Q: The target is a Panacea domain-containing protein from Bacillota: MYKALDIARYILYIYTQMGLPITNLKLQKMLYFVQRESLRVNDEAMFKEVIEAWQFGPVVPEVYYRYAGYGGMKIEVFEDPKIYINSNDINLIDNVIERYKNQNPWLMVDETHSRGLAWDRACSNCQSFYHPIISLEEIKNYG

The starting binder is a 63-residue minibinder: QINPPRDMYMGADLTKEEKLAAIKEDLKLLGQAIQHAKEKNRPIHPAFVIWYKQLEEVYEEIQ

Predicted structure:
């Protein structure tokens, strides 16, 4: 299990190396899809930090606020973050990176907003005045 | 519980020009997502049209 910020720095670095740097919006969707894939494939979370249901879909607030200064600008990470991630988990992350590398971030948001999936369920089961937590069980079963 | 589009752009450590460029890019991408759903005859979450209008309003406020 890794820190969400370490997974985020890896994702940002790889996309920068590919010449396809991403915004904070797409980064949050990538973190969610990596977590979902890890729960589906390995029955284990990639990171422990909470995921909340925000207007534009699932967000890891700890990572969101780290990059909030970029606003809607692309985030470039040119230096190798030198983060240890085992080879099995690297392959998992790299597959998600490749899957979404050319995807429009707003279509990724739409995917997460689908009726009956984890984001939609979190909002249906909460009061509308705060950002509800999307549990790991919900992500695994309805992600 | 919803993070309004305004906060994503207005609260950033960006110049006016950078904020406008970022919003304009997102209007383009959001518009492409809405159009893609129409071309595929697939429903898109109804909030997307609302978000598009909200982003236009933020663009005009800064401009």
């Amino acid at each position: 299990m890794y820190k969400a910020l370490d997974i985020a720095r890896y994702i940002l670095y790889i996309y920068t190396q590919m010449g396809l740097p991403i915004t904070n919006l797409k980064l949050q969707k990538m973190l969610y899809f990596v977590q979902r894939e890890s729960l589906r494939v390995n029955d284990e979370a990639m990171f422990k930090e909470v995921i909340e249901a925000w207007q534009f879909g699932p967000v890891v607030p700890e990572v969101y606020y780290r990059y909030a200064g970029y606003g809607g600008m692309k985030i470039e990470v040119f230096e190798d973050p030198k983060i240890y991630i085992n080879s099995n988990d690297i392959n998992l992350i790299d597959n998600v990176i490749e899957r979404y590398k050319n995807q429009n971030p707003w279509l990724m948001v739409d995917e997460t907003h689908s009726r009956g999936l984890a984001w939609d369920r979190a909002c249906s089961n909460c009061q509308s005045f705060y950002h509800p937590i999307i549990s790991l069980e919900e992500i695994k079963n309805y992600g | 519980q919803i993070n309004p589009p305004r906060d994503m752009y207005m609260g950033a450590d960006l110049t006016k020009e950078e904020k406008l460029a970022a919003i304009k890019e997102d209007l383009k991408l959001l518009g492409q997502a809405i159009q893609h759903a129409k071309e595929k005859n697939r429903p898109i979450h109804p909030a997307f049209v609302i978000w598009y209008k909200q982003l236009e309003e933020v663009y005009e406020e800064i401009q």

A: All structures and binding effects here are computed estimates, untested by experiment.

Q: Binder Q1, at the chain's tip, rests on target H131, and L30 in helix 2 lies against target W106. Is predicted binding tighter or looser after Q1M/L30Y?

A: Much looser. The variant has no reliable bound pose. Tyrosine may be too bulky beside W106, though the two replacements can't be judged separately.

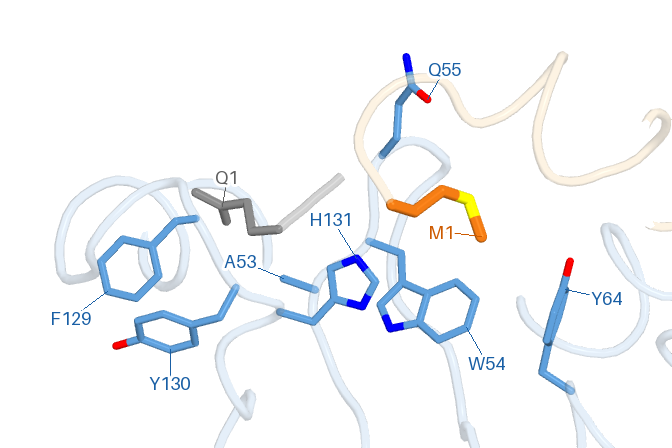
Q1M laid onto the starting pose near target H131, with the old side chain gray, the new one orange and target residues blue. Each close-up shows one of several predicted models, with close polar atoms joined by dashes; the description keeps to bonds found in a majority of the models.

Q: In helix 1, binder P4 grazes target Q55, and G11 has no steady contact. Is predicted binding diminished in the P4I/G11S variant?

A: No; it is enhanced, and this becomes the best design so far. I4 packs against target F56, while S11 meets target G69 and hydrogen-bonds to its backbone. Either the added hydrophobic contact or the new hydroxyl could be responsible.

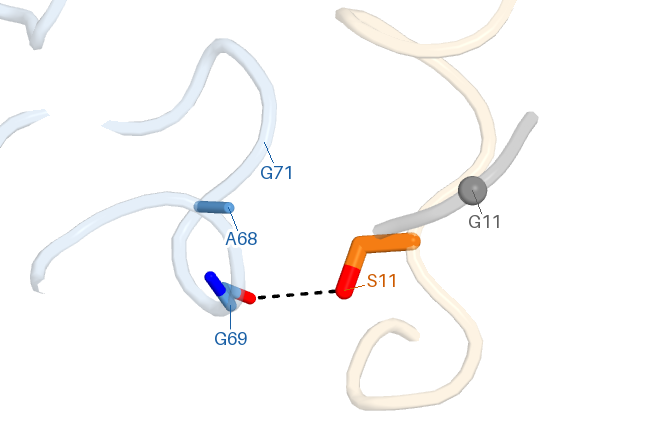
G11S beside target A68, G69 and G71.

Q: In that design's helix 2, E18 brushes target M73, while D26 and L30 lie against target W106, D26 with a hydrogen bond. Is modeled binding worse or better with E18K/D26A/L30V?

A: Far worse. K18 contacts M73 and V30 still reaches W106, but A26 hardly does, and binder S11 loses target G69. Alanine's side chain can't accept a hydrogen bond from the tryptophan ring, a plausible part of the cost.

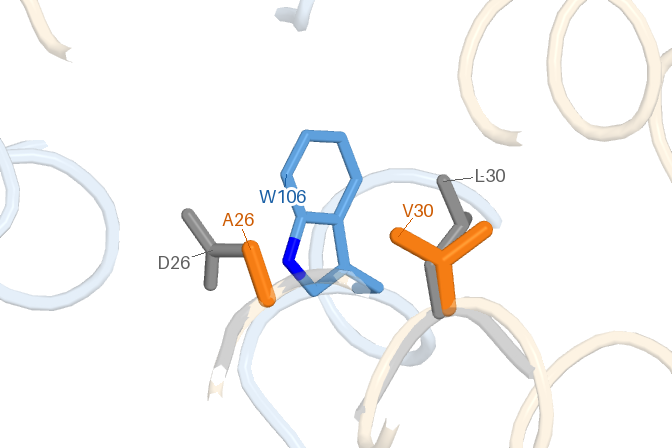
D26A/L30V beside target W106.

Q: Binder I2 skims target Q55 and Q127. L29 in helix 2 packs against target N104 and P105, its backbone hydrogen-bonding to N104. Does I2V/L29H leave binding unchanged?

A: No, predicted binding drops sharply. V2 contacts Q55, and H29 keeps the backbone bond but loses the packing. That suggests leucine's nonpolar fit matters, although it isn't changed alone.

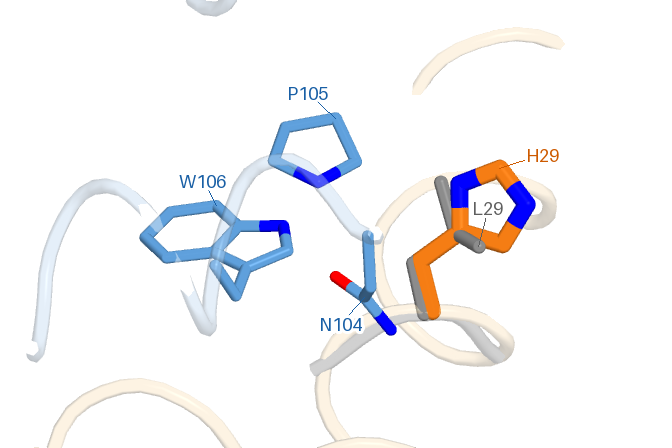
L29H near target N104, P105 and W106.

Q: In the binder's loops, L14 touches target Y70 and M73, and R42 forms a salt bridge with target D110. Might L14W/L29A/R42M, which also removes the leucine on target N104, be expected to bind more poorly?

A: Yes, far poorer binding is expected, and no dependable pose emerges. Methionine can't form the salt bridge, alanine offers little packing, and tryptophan may crowd the loop; any could contribute.

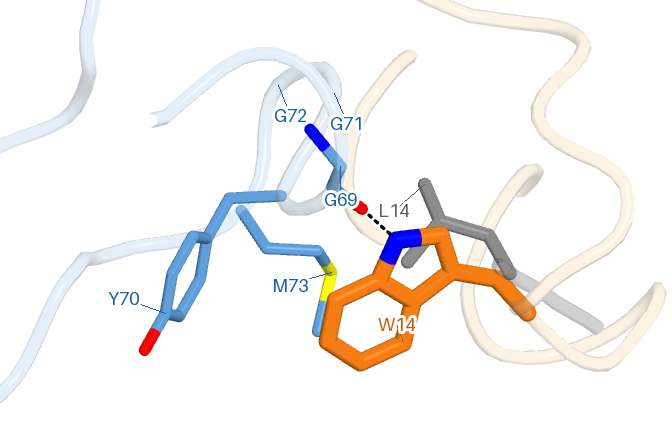
L14W near target Y70 and M73.

Q: Binder F48 in helix 3 sits against target W106, V109 and D110. Does E18Q/L29R/F48Y, which also changes the residues by target M73 and N104, push affinity up or down?

A: Far down, by prediction. R29 brings a positive charge near target K74, Y48 leaves W106 and bonds to the D110 backbone, and binder D26 loses its hydrogen bond to W106. Repulsion and a poorer hold on the tryptophan are both plausible causes.

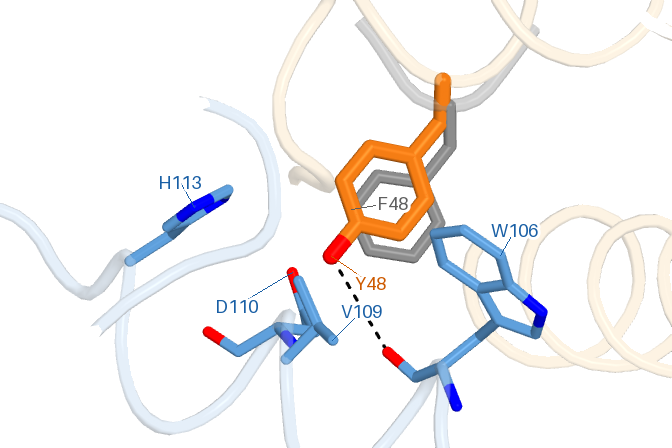
F48Y among target W106, V109, D110 and H113.

Q: Binder Q1 now touches target Q127, I4 meets target F56, and A33 in helix 2 contacts target W106 and L107. Tighter or looser binding after Q1H/I4M/A33Y?

A: Much looser in the model. H1 only grazes target S128, and M4 trades F56 for target W54. Y33 keeps its neighbors and adds a hydrogen bond to target D110. The contacts don't clearly explain so large a loss.

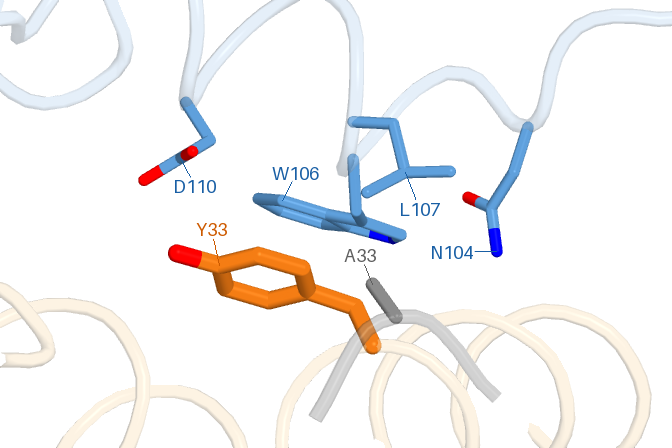
A33Y near target W106, L107 and D110.

Q: Binder I4 and P5 both lean on target F56, while Q35 in helix 2 has no steady partner. Is predicted binding diminished in the I4A/P5F/Q35E variant?

A: No; it improves, and all three replacements carry forward. A4 still touches F56, F5 reaches both F56 and target W106, and E35 stays off the interface. An aromatic ring bridging two target rings may explain the gain, which comes despite binder S11 losing its hydrogen bond.

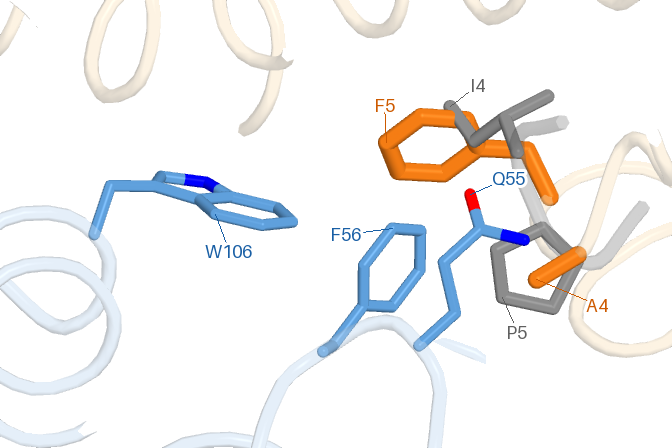
I4A/P5F beside target Q55, F56 and W106.

Q: Binder I44, starting helix 3, has no lasting target contact in this design. Is modeled binding worse or better with I44L?

A: Neither; it is about the same, so isoleucine stays. L44 touches target D110, but a nonpolar contact with a charged residue probably adds little.

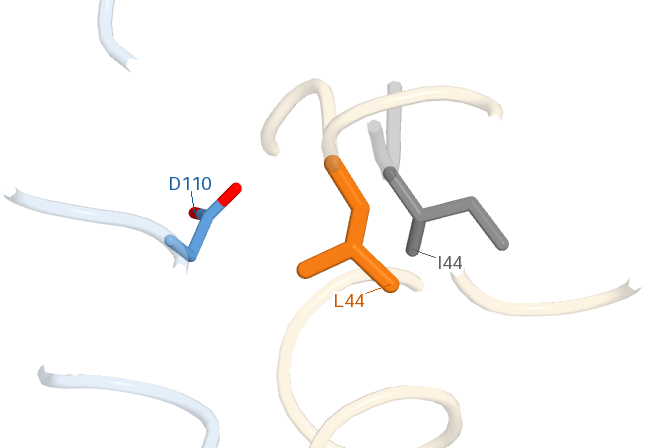
I44L beside target D110.

Q: Binder Y9 in helix 1 covers target G72, D26 bonds to target W106, and F48 contacts target W106 and D110. Does Y9E/D26S/F48E leave binding unchanged?

A: No, computed binding falls steeply. E9 scarcely reaches the target, S26 keeps the hydrogen bond without the packing, and E48 puts a negative charge by D110. Lost packing and repulsion probably combine.

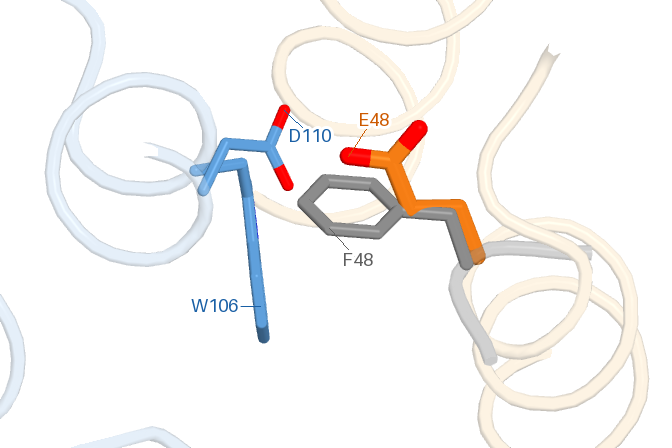
F48E near target W106 and D110.

Q: Binder F5 spans target F56 and W106. In the following loop, A12 skims target residues 68 to 71, and D13 shares a backbone hydrogen bond with target G69. Might F5Y/A12M/D13L bind more poorly?

A: Yes, much poorer binding is expected. Y5 loses F56 and only brushes W106, M12 finds no partner, and L13 touches G69 without the bond. The added hydroxyl may not suit the aromatic site, or the loop may lose its fit.

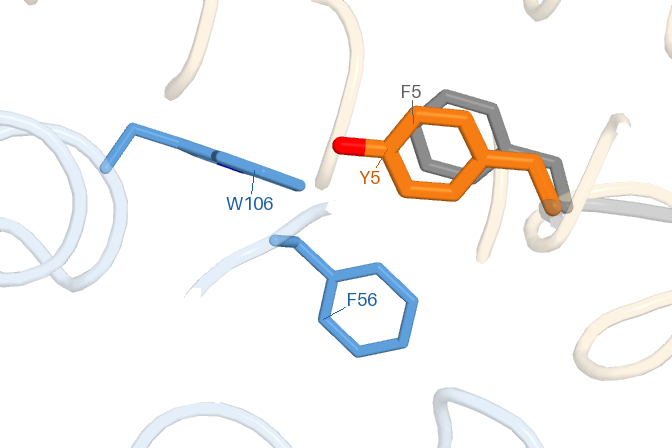
F5Y near target F56 and W106.

Q: Binder M8 in helix 1 contacts target F56 and G71, with Y9 on target G72 and E18 on target M73. Would you say M8H/Y9V/E18S pushes affinity up or down?

A: Down, the prediction says. The pose shifts: H8 bonds to the backbone of target A68, V9 and S18 largely lose contact, and binder A4 and F5 leave F56. The new polar bond apparently doesn't repay the lost packing.

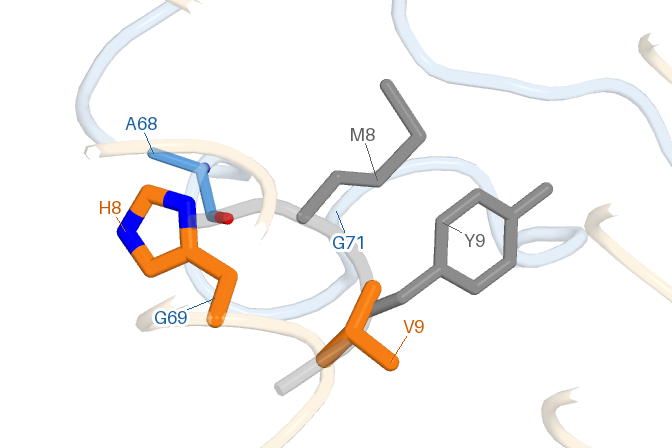
M8H/Y9V near target A68, G69 and G71, with the old binder laid onto the new pose.

Q: Binder P46, early in helix 3, makes no steady target contact. Tighter or looser binding after P46D?

A: Tighter in the model, making this the best design so far. D46 has no partner either, but binder I44 gains target V109 and H113, while a few other contacts lapse. The effect seems indirect: aspartate often suits a helix's first turn and may help position this one.

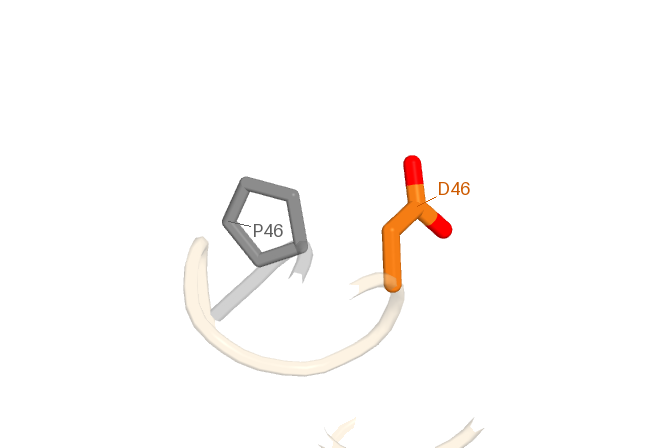
P46D, with no target residue close enough to draw.

Q: Binder M8 now rests on target G71, and E18 on target M73. Is predicted binding diminished in the M8I/E18R variant?

A: No, it is essentially undiminished, though neither replacement is kept. I8 adds target F56, while R18 nearly loses M73. These changes may cancel, or both may matter little.

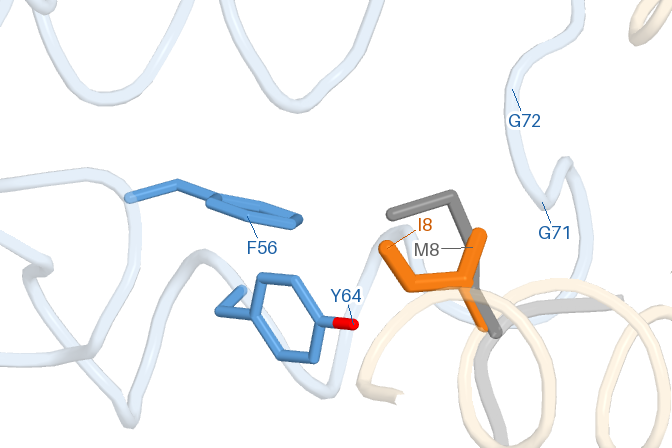
M8I near target F56 and G71.

Q: Binder Y9, L29 and L30 contact target G72, N104 and W106, respectively. Is modeled binding worse or better with Y9I/L29V/L30T?

A: Far worse, with no trustworthy pose. All three new side chains are smaller and branch close to the backbone, which could shorten their reach and destabilize the helices.

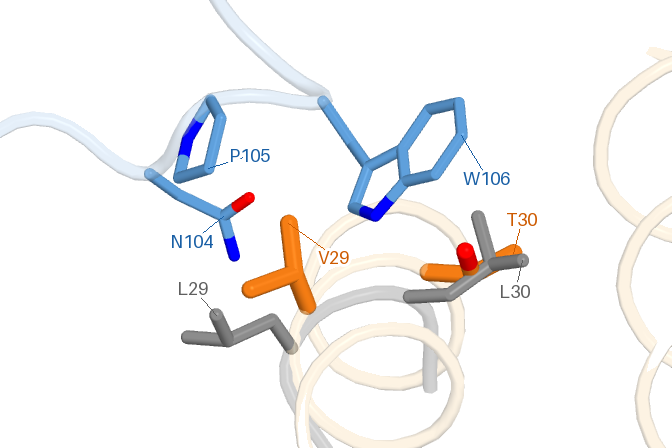
L29V/L30T laid onto the earlier pose near target N104, P105 and W106.

Q: Binder D26 and F48 both touch target W106, with D26 supplying the hydrogen bond. Does D26W/F48Y leave binding unchanged?

A: No, predicted binding goes far down. W26 touches target T23, L25, G72 and W106, but bonds to the G72 backbone instead of W106. Y48 again leaves W106 for target D110. Broader contact apparently can't substitute for the original fit around the tryptophan.

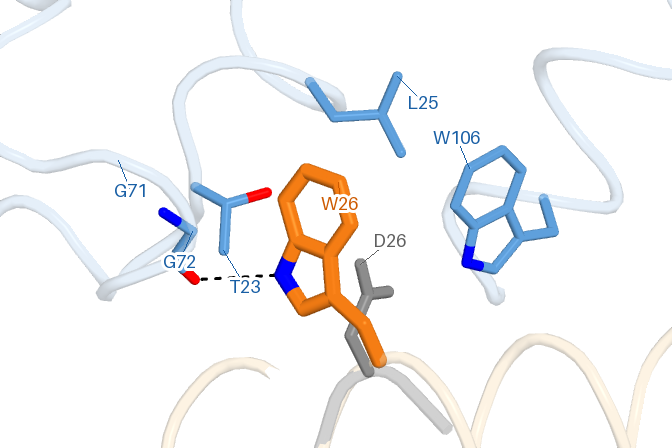
D26W among target T23, L25, G72 and W106.

Q: Binder L14 lies on target Y70 and M73, with L29 and L30 on target N104 and W106. Might L14Q/L29F/L30Y bind more poorly?

A: Yes, far poorer binding is expected, and the binder has no convincing placement. Two aromatic rings may overcrowd helix 2's contact face, though this variant alone can't exclude the glutamine.

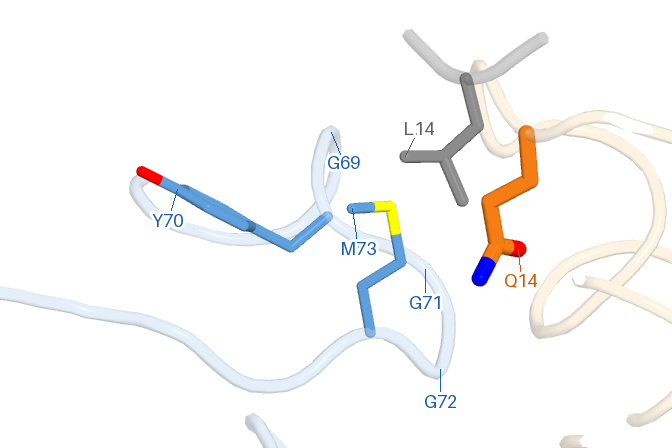
L14Q, from L14Q/L29F/L30Y, near target Y70 and M73.

Q: Does L14Q alone, replacing that leucine on target Y70 and M73, push predicted affinity up or down?

A: Neither direction, it seems, so leucine stays. Q14 keeps both contacts and hydrogen-bonds to the backbone of target G69 and Y70. This points to L29F/L30Y as the likely source of the previous loss.

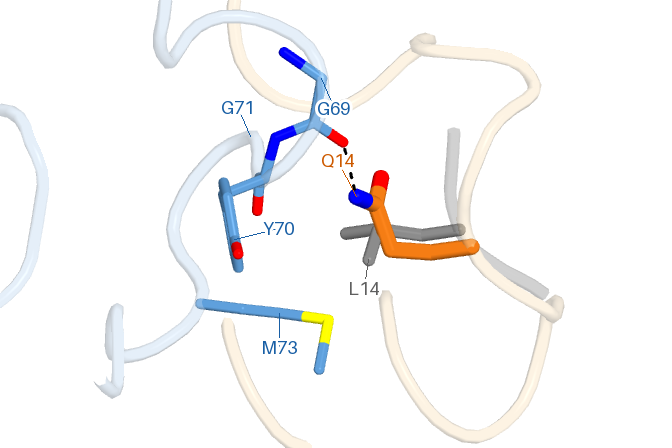
L14Q alone beside target G69, Y70 and M73.

Q: Which design is best overall?

A: The one carrying P4A/P5F/G11S/Q35E/P46D, which has a confidently modeled interface and is predicted to bind far better than the start: QINAFRDMYMSADLTKEEKLAAIKEDLKLLGQAIEHAKEKNRPIHDAFVIWYKQLEEVYEEIQ

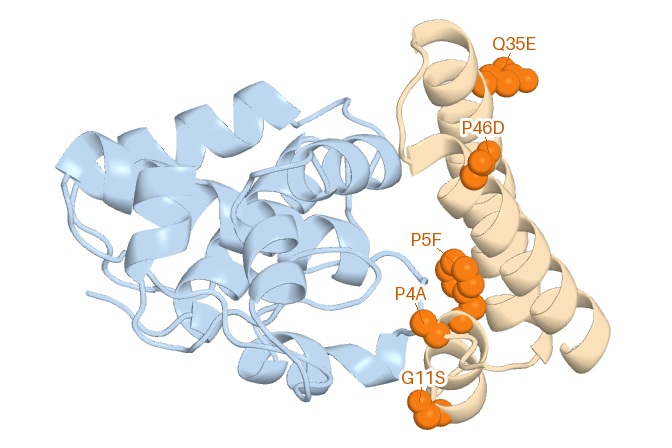
The final complex, with the target pale blue, the binder pale orange and side chains that differ from the start as orange spheres.

Q: What does this target want from a binder?

A: The predictions favor surrounding target W106 with a hydrogen-bonding aspartate at binder position 26 and hydrophobic F5, L30, F48 and W51. Binder A4, F5 and W51 also cover target F56. Around that core, they favor leucine at 29 against target N104, a loop that follows target G69 to M73, and R42 paired with target D110. Aspartate at 46 appears to help indirectly, while binder positions 8, 14, 18 and 44 tolerate some change.

They disfavor tyrosine at binder positions 5, 30 or 48, replacing D26 or L29, and placing like charges near target K74 or D110. Those warnings come from combined replacements, so each is an inference. Extra contacts or hydrogen bonds don't appear to help when they cost the packing around target W106 and F56.